# Nanobody variants against a Flavobacteriales protein tyrosine phosphatase

Target sequence: MLVMKKILILCTGNSCRSQMAEGWFNFFEPSYDVYSAGTHPDPLNEKAVFVMNESGVDISKNISNHVNEYIDYKFDYVITVCNNAEEKCPYFTFNAKRLHNSFVDPAKAKGNRTEQLLVYRTVRDEIRQYVKGLIDSL

Starting nanobody (VHH): EVQLLESGGGEVQPGGSLRLSCAASGFTLGDYNSHWYRQAPGKQREWVSTISYKGRTTYAESVKGRFTISRDNAKNTLYLQMSSLRAEDTAVYYCARRRESRGRSRVWGQGTLVTVKP

In silico complex, binder last:
Amino acid sequence: MLVMKKILILCTGNSCRSQMAEGWFNFFEPSYDVYSAGTHPDPLNEKAVFVMNESGVDISKNISNHVNEYIDYKFDYVITVCNNAEEKCPYFTFNAKRLHNSFVDPAKAKGNRTEQLLVYRTVRDEIRQYVKGLIDSL
Amino acid sequence: EVQLLESGGGEVQPGGSLRLSCAASGFTLGDYNSHWYRQAPGKQREWVSTISYKGRTTYAESVKGRFTISRDNAKNTLYLQMSSLRAEDTAVYYCARRRESRGRSRVWGQGTLVTVKP
């Protein structure tokens, strides 16, 4: 039986950065079993959906999940994408190999929609490169 | 075929109690983490409670102490015992299980409506 890598991507809201990362994982390596969740979930962010769609990745049907619904799941990796999530990881994630890469929160971007979307695109592309590099290192 | 069927919703007075049931077919419920979600009008579907395949339970802060999730493996049925109900508990309640091999998708039931009347 093939053993799939189980990956949890953790953010505070599970609305932007972790959703983008899940989308990129599924795009590059669909054989991984990838989950994302938040310690304090917020609704899926429409700007994150929009900019991911520009790259051909559809996350529009994704759901923000509470990390506690994955109690007793065995993860191979837990990846935190903001500092708050790294500090607030539930104890049941501690058996996994823990990785961290903090990204700017695009939801805090200022300006009009066009200016805000530039920040979302930048974060999307940074997360893309991070995910690609991580998959290449196993 | 994998199916989940919720029942037990209805109208209730504030402070009252209801027990929701979720009959599972096509799979063994106890092999998975099982969840209750709810969706109030105009709101996004939100997590309520989880029972793990090992039987450990977790609850959203808004329901902790008032709701109890449980599972009867012999009947392949998930339950949500709700007590001290409040107006803000009015919602369609869904049971859910993770879809096999895709990681992020859920198998959903059709939902059961709980209305807490003022």
């Amino acid at each position: 039986m093939l053993v799939m890598k189980k990956i949890l991507i953790l953010c505070t809201g599970n609305s932007c950065r972790s959703q983008m990362a899940e989308g990129w994982f599924n795009f590059f390596e669909p054989s991984y079993d990838v989950y994302s969740a938040g310690t304090h979930p917020d609704p899926l962010n429409e700007k994150a959906v929009f900019v991911m769609n520009e790259s051909g990745v559809d996350i529009s049907k994704n759901i923000s999940n509470h990390v506690n619904e994955y109690i007793d799941y065995k993860f191979d990796y837990v990846i935190t994408v903001c500092n708050n999530a790294e500090e607030k990881c539930p104890y049941f994630t501690f058996n996994a190999k823990r990785l961290h890469n903090s990204f700017v929160d695009p939801a805090k971007a200022k300006g009009n929609r066009t200016e805000q979307l530039l920040v979302y695109r930048t974060v999307r592309d940074e997360i893309r490169q991070y995910v690609k590099g991580l998959i290449d290192s196993l | 075929e994998v199916q989940l069927l919720e029942s037990g919703g209805g109208e209730v007075q504030p402070g009252g109690s209801l027990r929701l049931s979720c009959a599972a077919s096509g799979f063994t419920l106890g092999d998975y983490n099982s969840h209750w979600y709810r969706q109030a009008p105009g709101k996004q579907r939100e997590w309520v409670s989880t029972i793990s395949y090992k039987g450990r339970t977790t609850y959203a802060e808004s329901v902790k102490g008032r709701f109890t999730i449980s599972r009867d493996n012999a009947k392949n049925t998930l339950y949500l015992q709700m007590s001290s109900l409040r107006a803000e508990d009015t919602a369609v309640y869904y049971c859910a299980r993770r879809r096999e091999s895709r990681g992020r998708s859920r198998v959903w039931g059709q939902g059961t409506l709980v209305t807490v009347k003022p």

The target is a protein tyrosine phosphatase, or one domain of it, from a Flavobacteriales bacterium. Residues are numbered sequentially along each chain, not by an antibody scheme. All structures and effects on binding are computed, so they are plausible estimates rather than measurements.

The site centres on target N68, E69 and Y70 in a helix, and I71, D72 and Y73 in the following loop. The binder's CDR1 and nearby framework gather around target E69, while CDR2 covers target N68, I71 and D72. CDR3 reaches across to target D33 and Y35 on a strand, and to N65 in a loop.

## Design 1: S52H

With S52H in place, the binder is predicted to bind far worse than the starting design. Binder S52, in CDR2, hydrogen-bonds to target D72 and lies against both I71 and D72. The histidine variant has no reliable bound pose, suggesting that a ring does not fit where the small hydroxyl sits. The starting design remains the current lead.

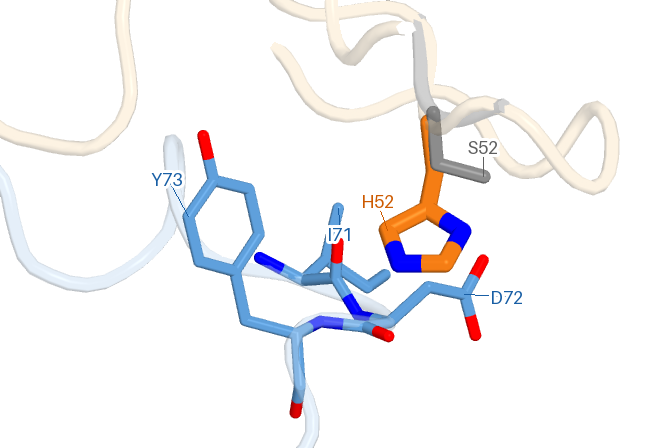
S52H laid onto the earlier pose near target I71, D72 and Y73, with the old side chain gray, the new one orange and target residues blue. These views use one predicted model apiece and draw its polar contacts as dashes; only those that persist from model to model count as bonds in the text.

## Design 2: T58L

Carrying T58L, the nanobody is expected to be a far stronger binder than the current lead. Binder T58, in CDR2, touches target N68 and I71 and hydrogen-bonds to the N68 backbone. Leucine gives up that bond, keeps both neighbours and also reaches target F92.

Elsewhere, binder W47 and T50 ease away from target E69, and binder R56 loses its hydrogen bond to target Y91, while binder R98 gains one to target Y70. Covering the hydrophobic surface of target I71 and F92 probably outweighs the losses. T58L is carried forward.

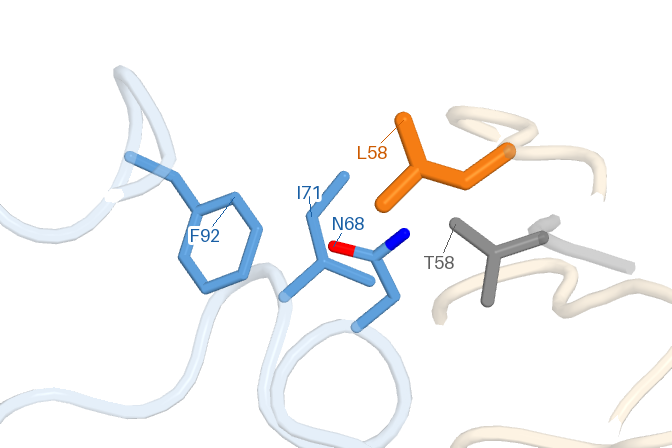
T58L with target N68, I71 and F92.

## Design 3: Y53R

Here Y53R is examined, and it diminishes predicted binding. Binder Y53, in CDR2, rests against target D72 and hydrogen-bonds to its backbone. Arginine could in principle pair with that aspartate, but it makes no lasting target contact. A new hydrogen bond from binder Q44 to the backbone of target P41 apparently does not make up for the lost ring. Y53 stays.

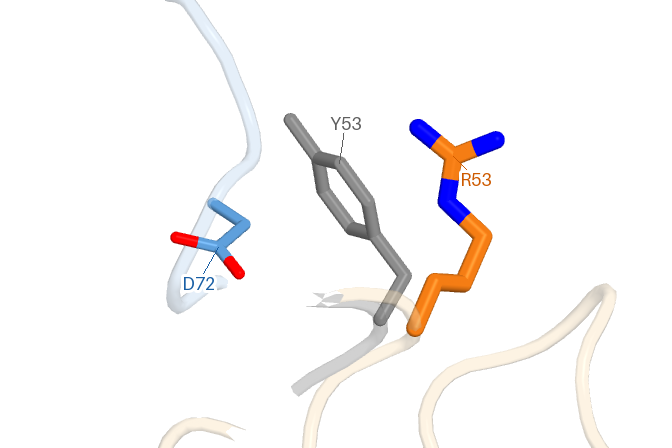
Y53R beside target D72.

## Design 4: S52N

With S52N in place, modelled binding is far worse. In the current lead, binder S52 sits against target D72 and hydrogen-bonds to it. Asparagine can also donate hydrogen bonds, yet this variant cannot be placed on the target with confidence. Polarity alone seems insufficient, and serine's short reach may matter. The mutation is dropped.

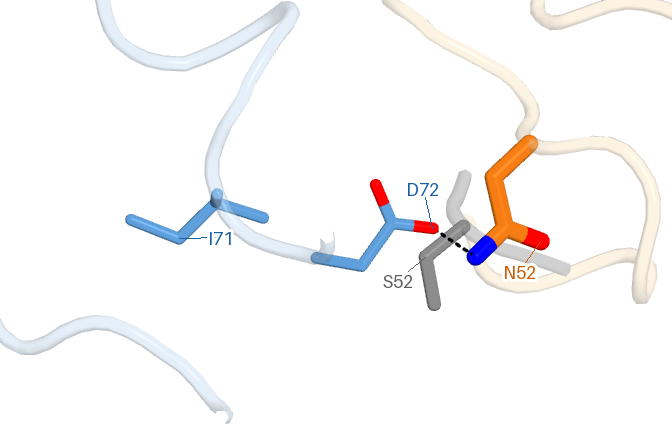
S52N with target I71 and D72.

## Design 5: H35E

Carrying H35E, the nanobody is predicted to be a much weaker binder than the current lead. Binder H35, in CDR1, lies against target E69. Glutamate would set one negative charge beside another, and repulsion is a likely reason that no dependable complex emerges. H35 is retained.

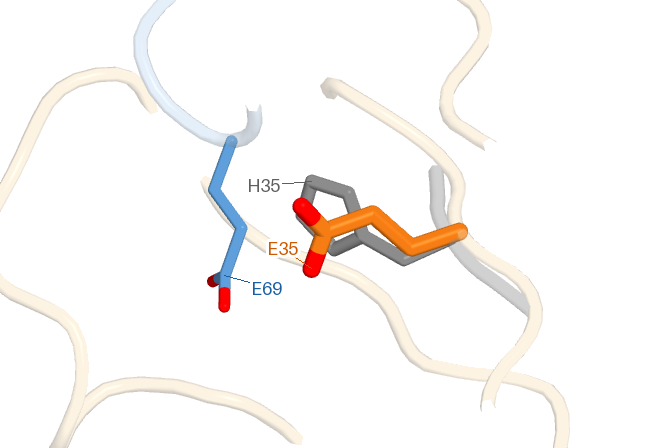
H35E laid onto the earlier pose beside target E69.

## Design 6: L58Y

This design tests L58Y, which sharply reduces computed binding. Binder L58 fits against target N68, I71 and F92, whereas the tyrosine variant has no trustworthy pose. A longer, rigid ring with a polar tip may be too much for the space that leucine fills. The current lead stands.

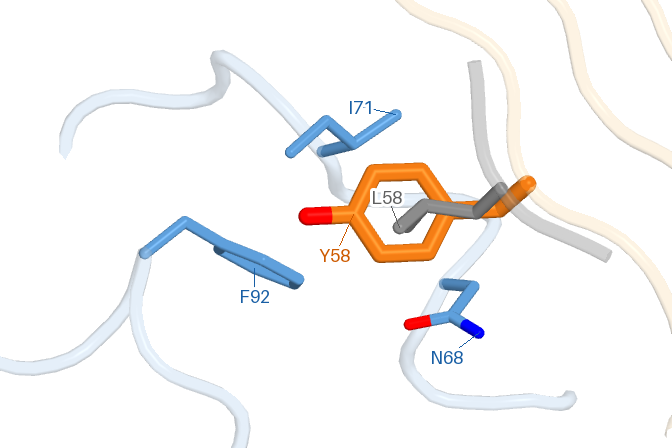
L58Y with target N68, I71 and F92.

## Design 7: R104L

With R104L in place, the binder is expected to bind worse. Binder R104, in CDR3, only grazes target I63 in the current lead, and leucine finds no consistent partner. Binder L58 also loses touch with target F92. The sparse contacts at position 104 do not explain the decline, though losing a positive charge near an acidic surface may contribute. R104 stays.

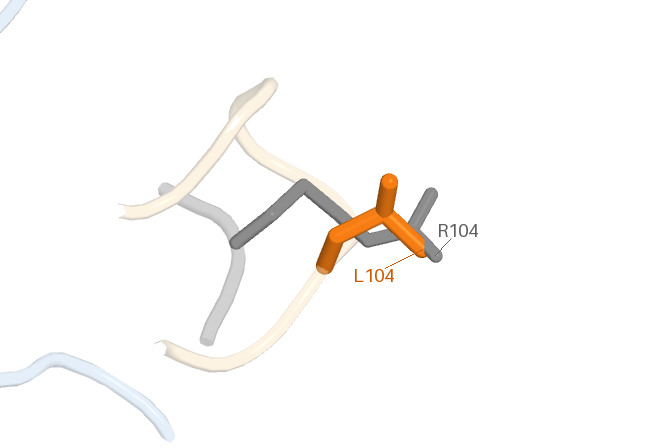
R104L, with no target residue close enough to be drawn.

## Design 8: L58Q

Carrying L58Q, the nanobody is modelled as a far weaker binder than the current lead. Glutamine still touches target N68 and I71 and adds a hydrogen bond to N68, but the contact with target F92 disappears. Binder T50 and S52 gain packing against target E69 and I71, respectively.

As in the comparison with threonine, a hydrogen bond at this position appears to be worth less than nonpolar packing that extends to target F92. L58 is kept.

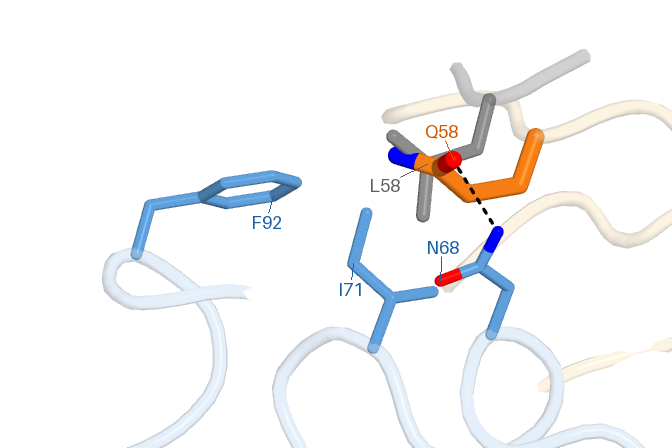
L58Q with target N68, I71 and F92.

## Design 9: S34M, Y53F, S101G and R106K

Here S34M, Y53F, S101G and R106K are examined together, and they enhance predicted binding. Binder position 34, in CDR1, has no regular target contact as either serine or methionine. Binder F53 keeps a ring against target D72 but lacks tyrosine's hydrogen bond to the backbone. In CDR3, S101G removes a faint contact with target D33 and Y35, while K106 preserves arginine's hydrogen bond to target N65 and salt bridge with target E69.

The backbone of binder R104 gains a hydrogen bond to target N65, and binder R98 loses its bond and packing with target Y70. CDR3 may be settling differently, but the contacts offer no clear explanation, and no single mutation can take the credit. All four are carried forward.

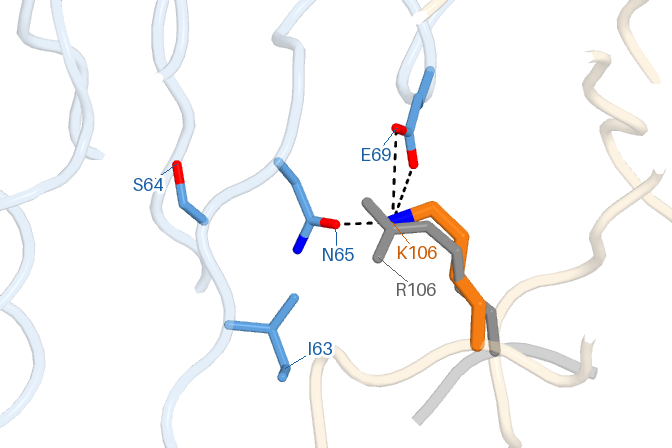
R106K with target I63, S64, N65 and E69.

## Design 10: F53N, L58D, R98M and R104H

With F53N, L58D, R98M and R104H in place, predicted binding is far worse. In the current lead, binder F53 rests on target D72, binder L58 on target N68, I71 and F92, and binder R98 on target Y35. Binder R104 forms a salt bridge with target E22 and hydrogen-bonds to target N65 and the V34 backbone.

The variant yields no reliable pose. Aspartate beside the hydrophobic patch is a reasonable suspect, as is the loss of positive charge from CDR3, but the effects cannot be separated. None of the four is kept.

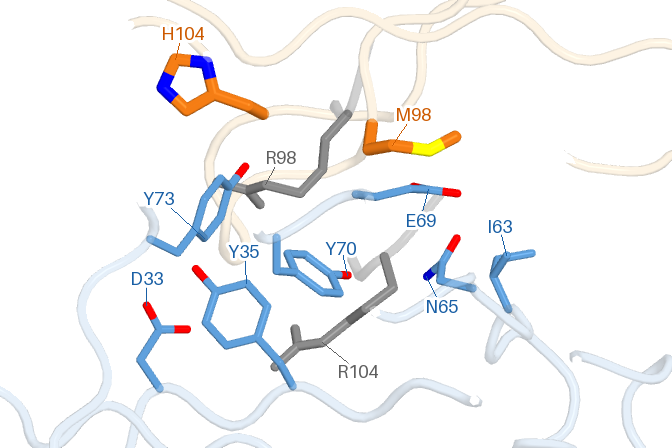
R104H and R98M laid onto the earlier pose, with target D33, Y35, I63, N65, E69, Y70 and Y73.

## Design 11: R98L

Carrying R98L, the nanobody is expected to be a stronger binder than the current lead. Binder R98, in CDR3, leans on target Y35, whereas leucine settles against target Y70 and Y73. A compact nonpolar side chain plausibly suits these rings and avoids the cost of partly burying a charge.

Binder W47 regains contact with target E69, although hydrogen bonds are lost between binder R102 and target N26, and between the binder R104 backbone and target N65. R98L joins the current lead.

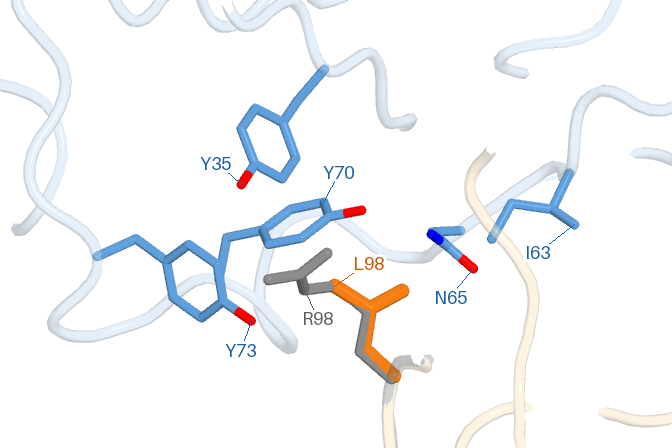
R98L with target Y35, I63, N65, Y70 and Y73.

## Design 12: S52M

This design tests S52M, which greatly diminishes modelled binding. Methionine cannot reproduce the hydrogen bond from binder S52 to target D72, and no convincing complex forms. Histidine, asparagine and methionine differ in chemistry but are all larger than serine, which points to limited room. S52 stays.

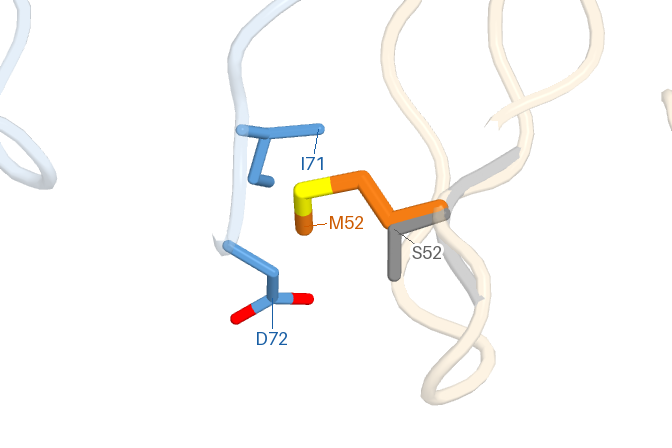
S52M laid onto the earlier pose, with target I71 and D72.

## Design 13: T50R, R56S, L58E and R104F

With T50R, R56S, L58E and R104F in place, the binder is predicted to bind far worse. In the current lead's CDR2, T50 just brushes target N68, E69 and I71, R56 lies along target I71 and pairs with D72, and L58 covers the patch around target F92. Binder R104 now forms a salt bridge with target D33 and touches target Y35 and I63.

The variant's pose is too uncertain to read. The mutations remove the arginines from both salt bridges, put a charge at the hydrophobic patch and add bulk at position 50, any of which could contribute. The set is dropped.

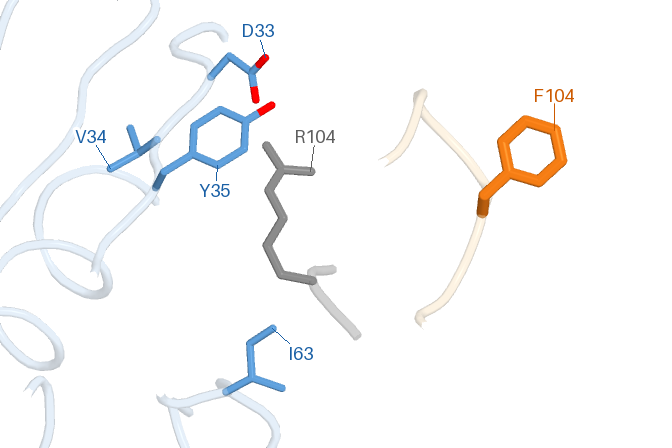
R104F laid onto the earlier pose, with target D33, V34, Y35 and I63.

## Design 14: R104D

Carrying R104D, the nanobody is computed to be a weaker binder than the current lead. The salt bridge with target D33 and the packing against target Y35 and I63 are lost at this position, and aspartate finds no steady replacement, perhaps because D33 repels it.

Binder R99 picks up target Y35 and a hydrogen bond to the V34 backbone, and binder R102 meets target P30. However, binder W47 parts from target E69 and binder L58 from target F92, suggesting that the disturbance spreads beyond CDR3. R104 is retained.

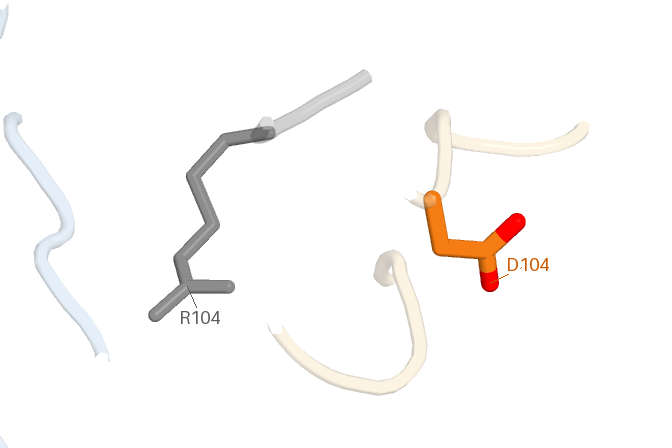
R104D with the old binder laid onto the new pose and no target residue close enough to be drawn.

## Design 15: N33T

Here N33T is examined, and predicted binding falls steeply. Binder N33, in CDR1, hydrogen-bonds to the backbone of target E69 and I71 and rests against target Y73. The threonine variant cannot be positioned reliably. Its shorter, branched side chain probably cannot bridge the backbone groups as the amide does. N33 stays.

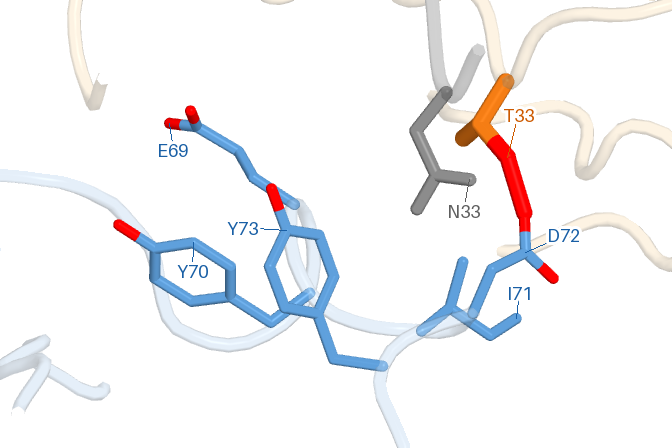
N33T with target E69, Y70, I71, D72 and Y73.

## The final design

Design 11 is the best overall, carrying S34M, Y53F, T58L, R98L, S101G and R106K. Its interface is modelled with confidence, and it is predicted to bind far better than the starting design.

Final sequence: EVQLLESGGGEVQPGGSLRLSCAASGFTLGDYNMHWYRQAPGKQREWVSTISFKGRTLYAESVKGRFTISRDNAKNTLYLQMSSLRAEDTAVYYCARLREGRGRSKVWGQGTLVTVKP

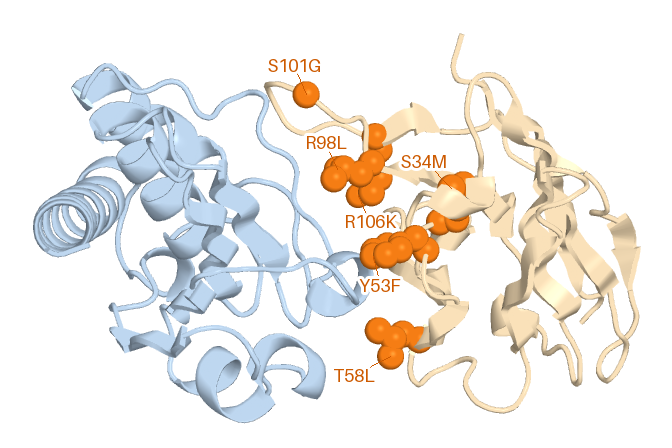
The whole final complex, with the target pale blue, the binder pale orange and the side chains that differ from the start as orange spheres.

## What this target wants from a binder

The predictions favor leucine at two binder positions: 58, against target I71 and F92, and 98, against target Y70 and Y73. Each is supported by a single mutation, with the larger predicted gain at 58. They also favor closely fitted polar side chains, with binder N33 bonding to the target backbone and binder S52 to target D72.

Around target D72, the favored binder has an aromatic ring at 53 and a salt bridge from R56. Around target E69, it has H35, Y37, W47 and a positive side chain at 106, where arginine and lysine make the same bonds. Arginine is preferred over leucine or aspartate at binder 104, although its target partners shift between models.

The predictions argue against enlarging binder S52, shortening N33 to threonine, exchanging the ring at 53 for arginine, or placing an acid at 35 or 104. At binder 58, they disfavor polar or bulky replacements, even those that add a hydrogen bond.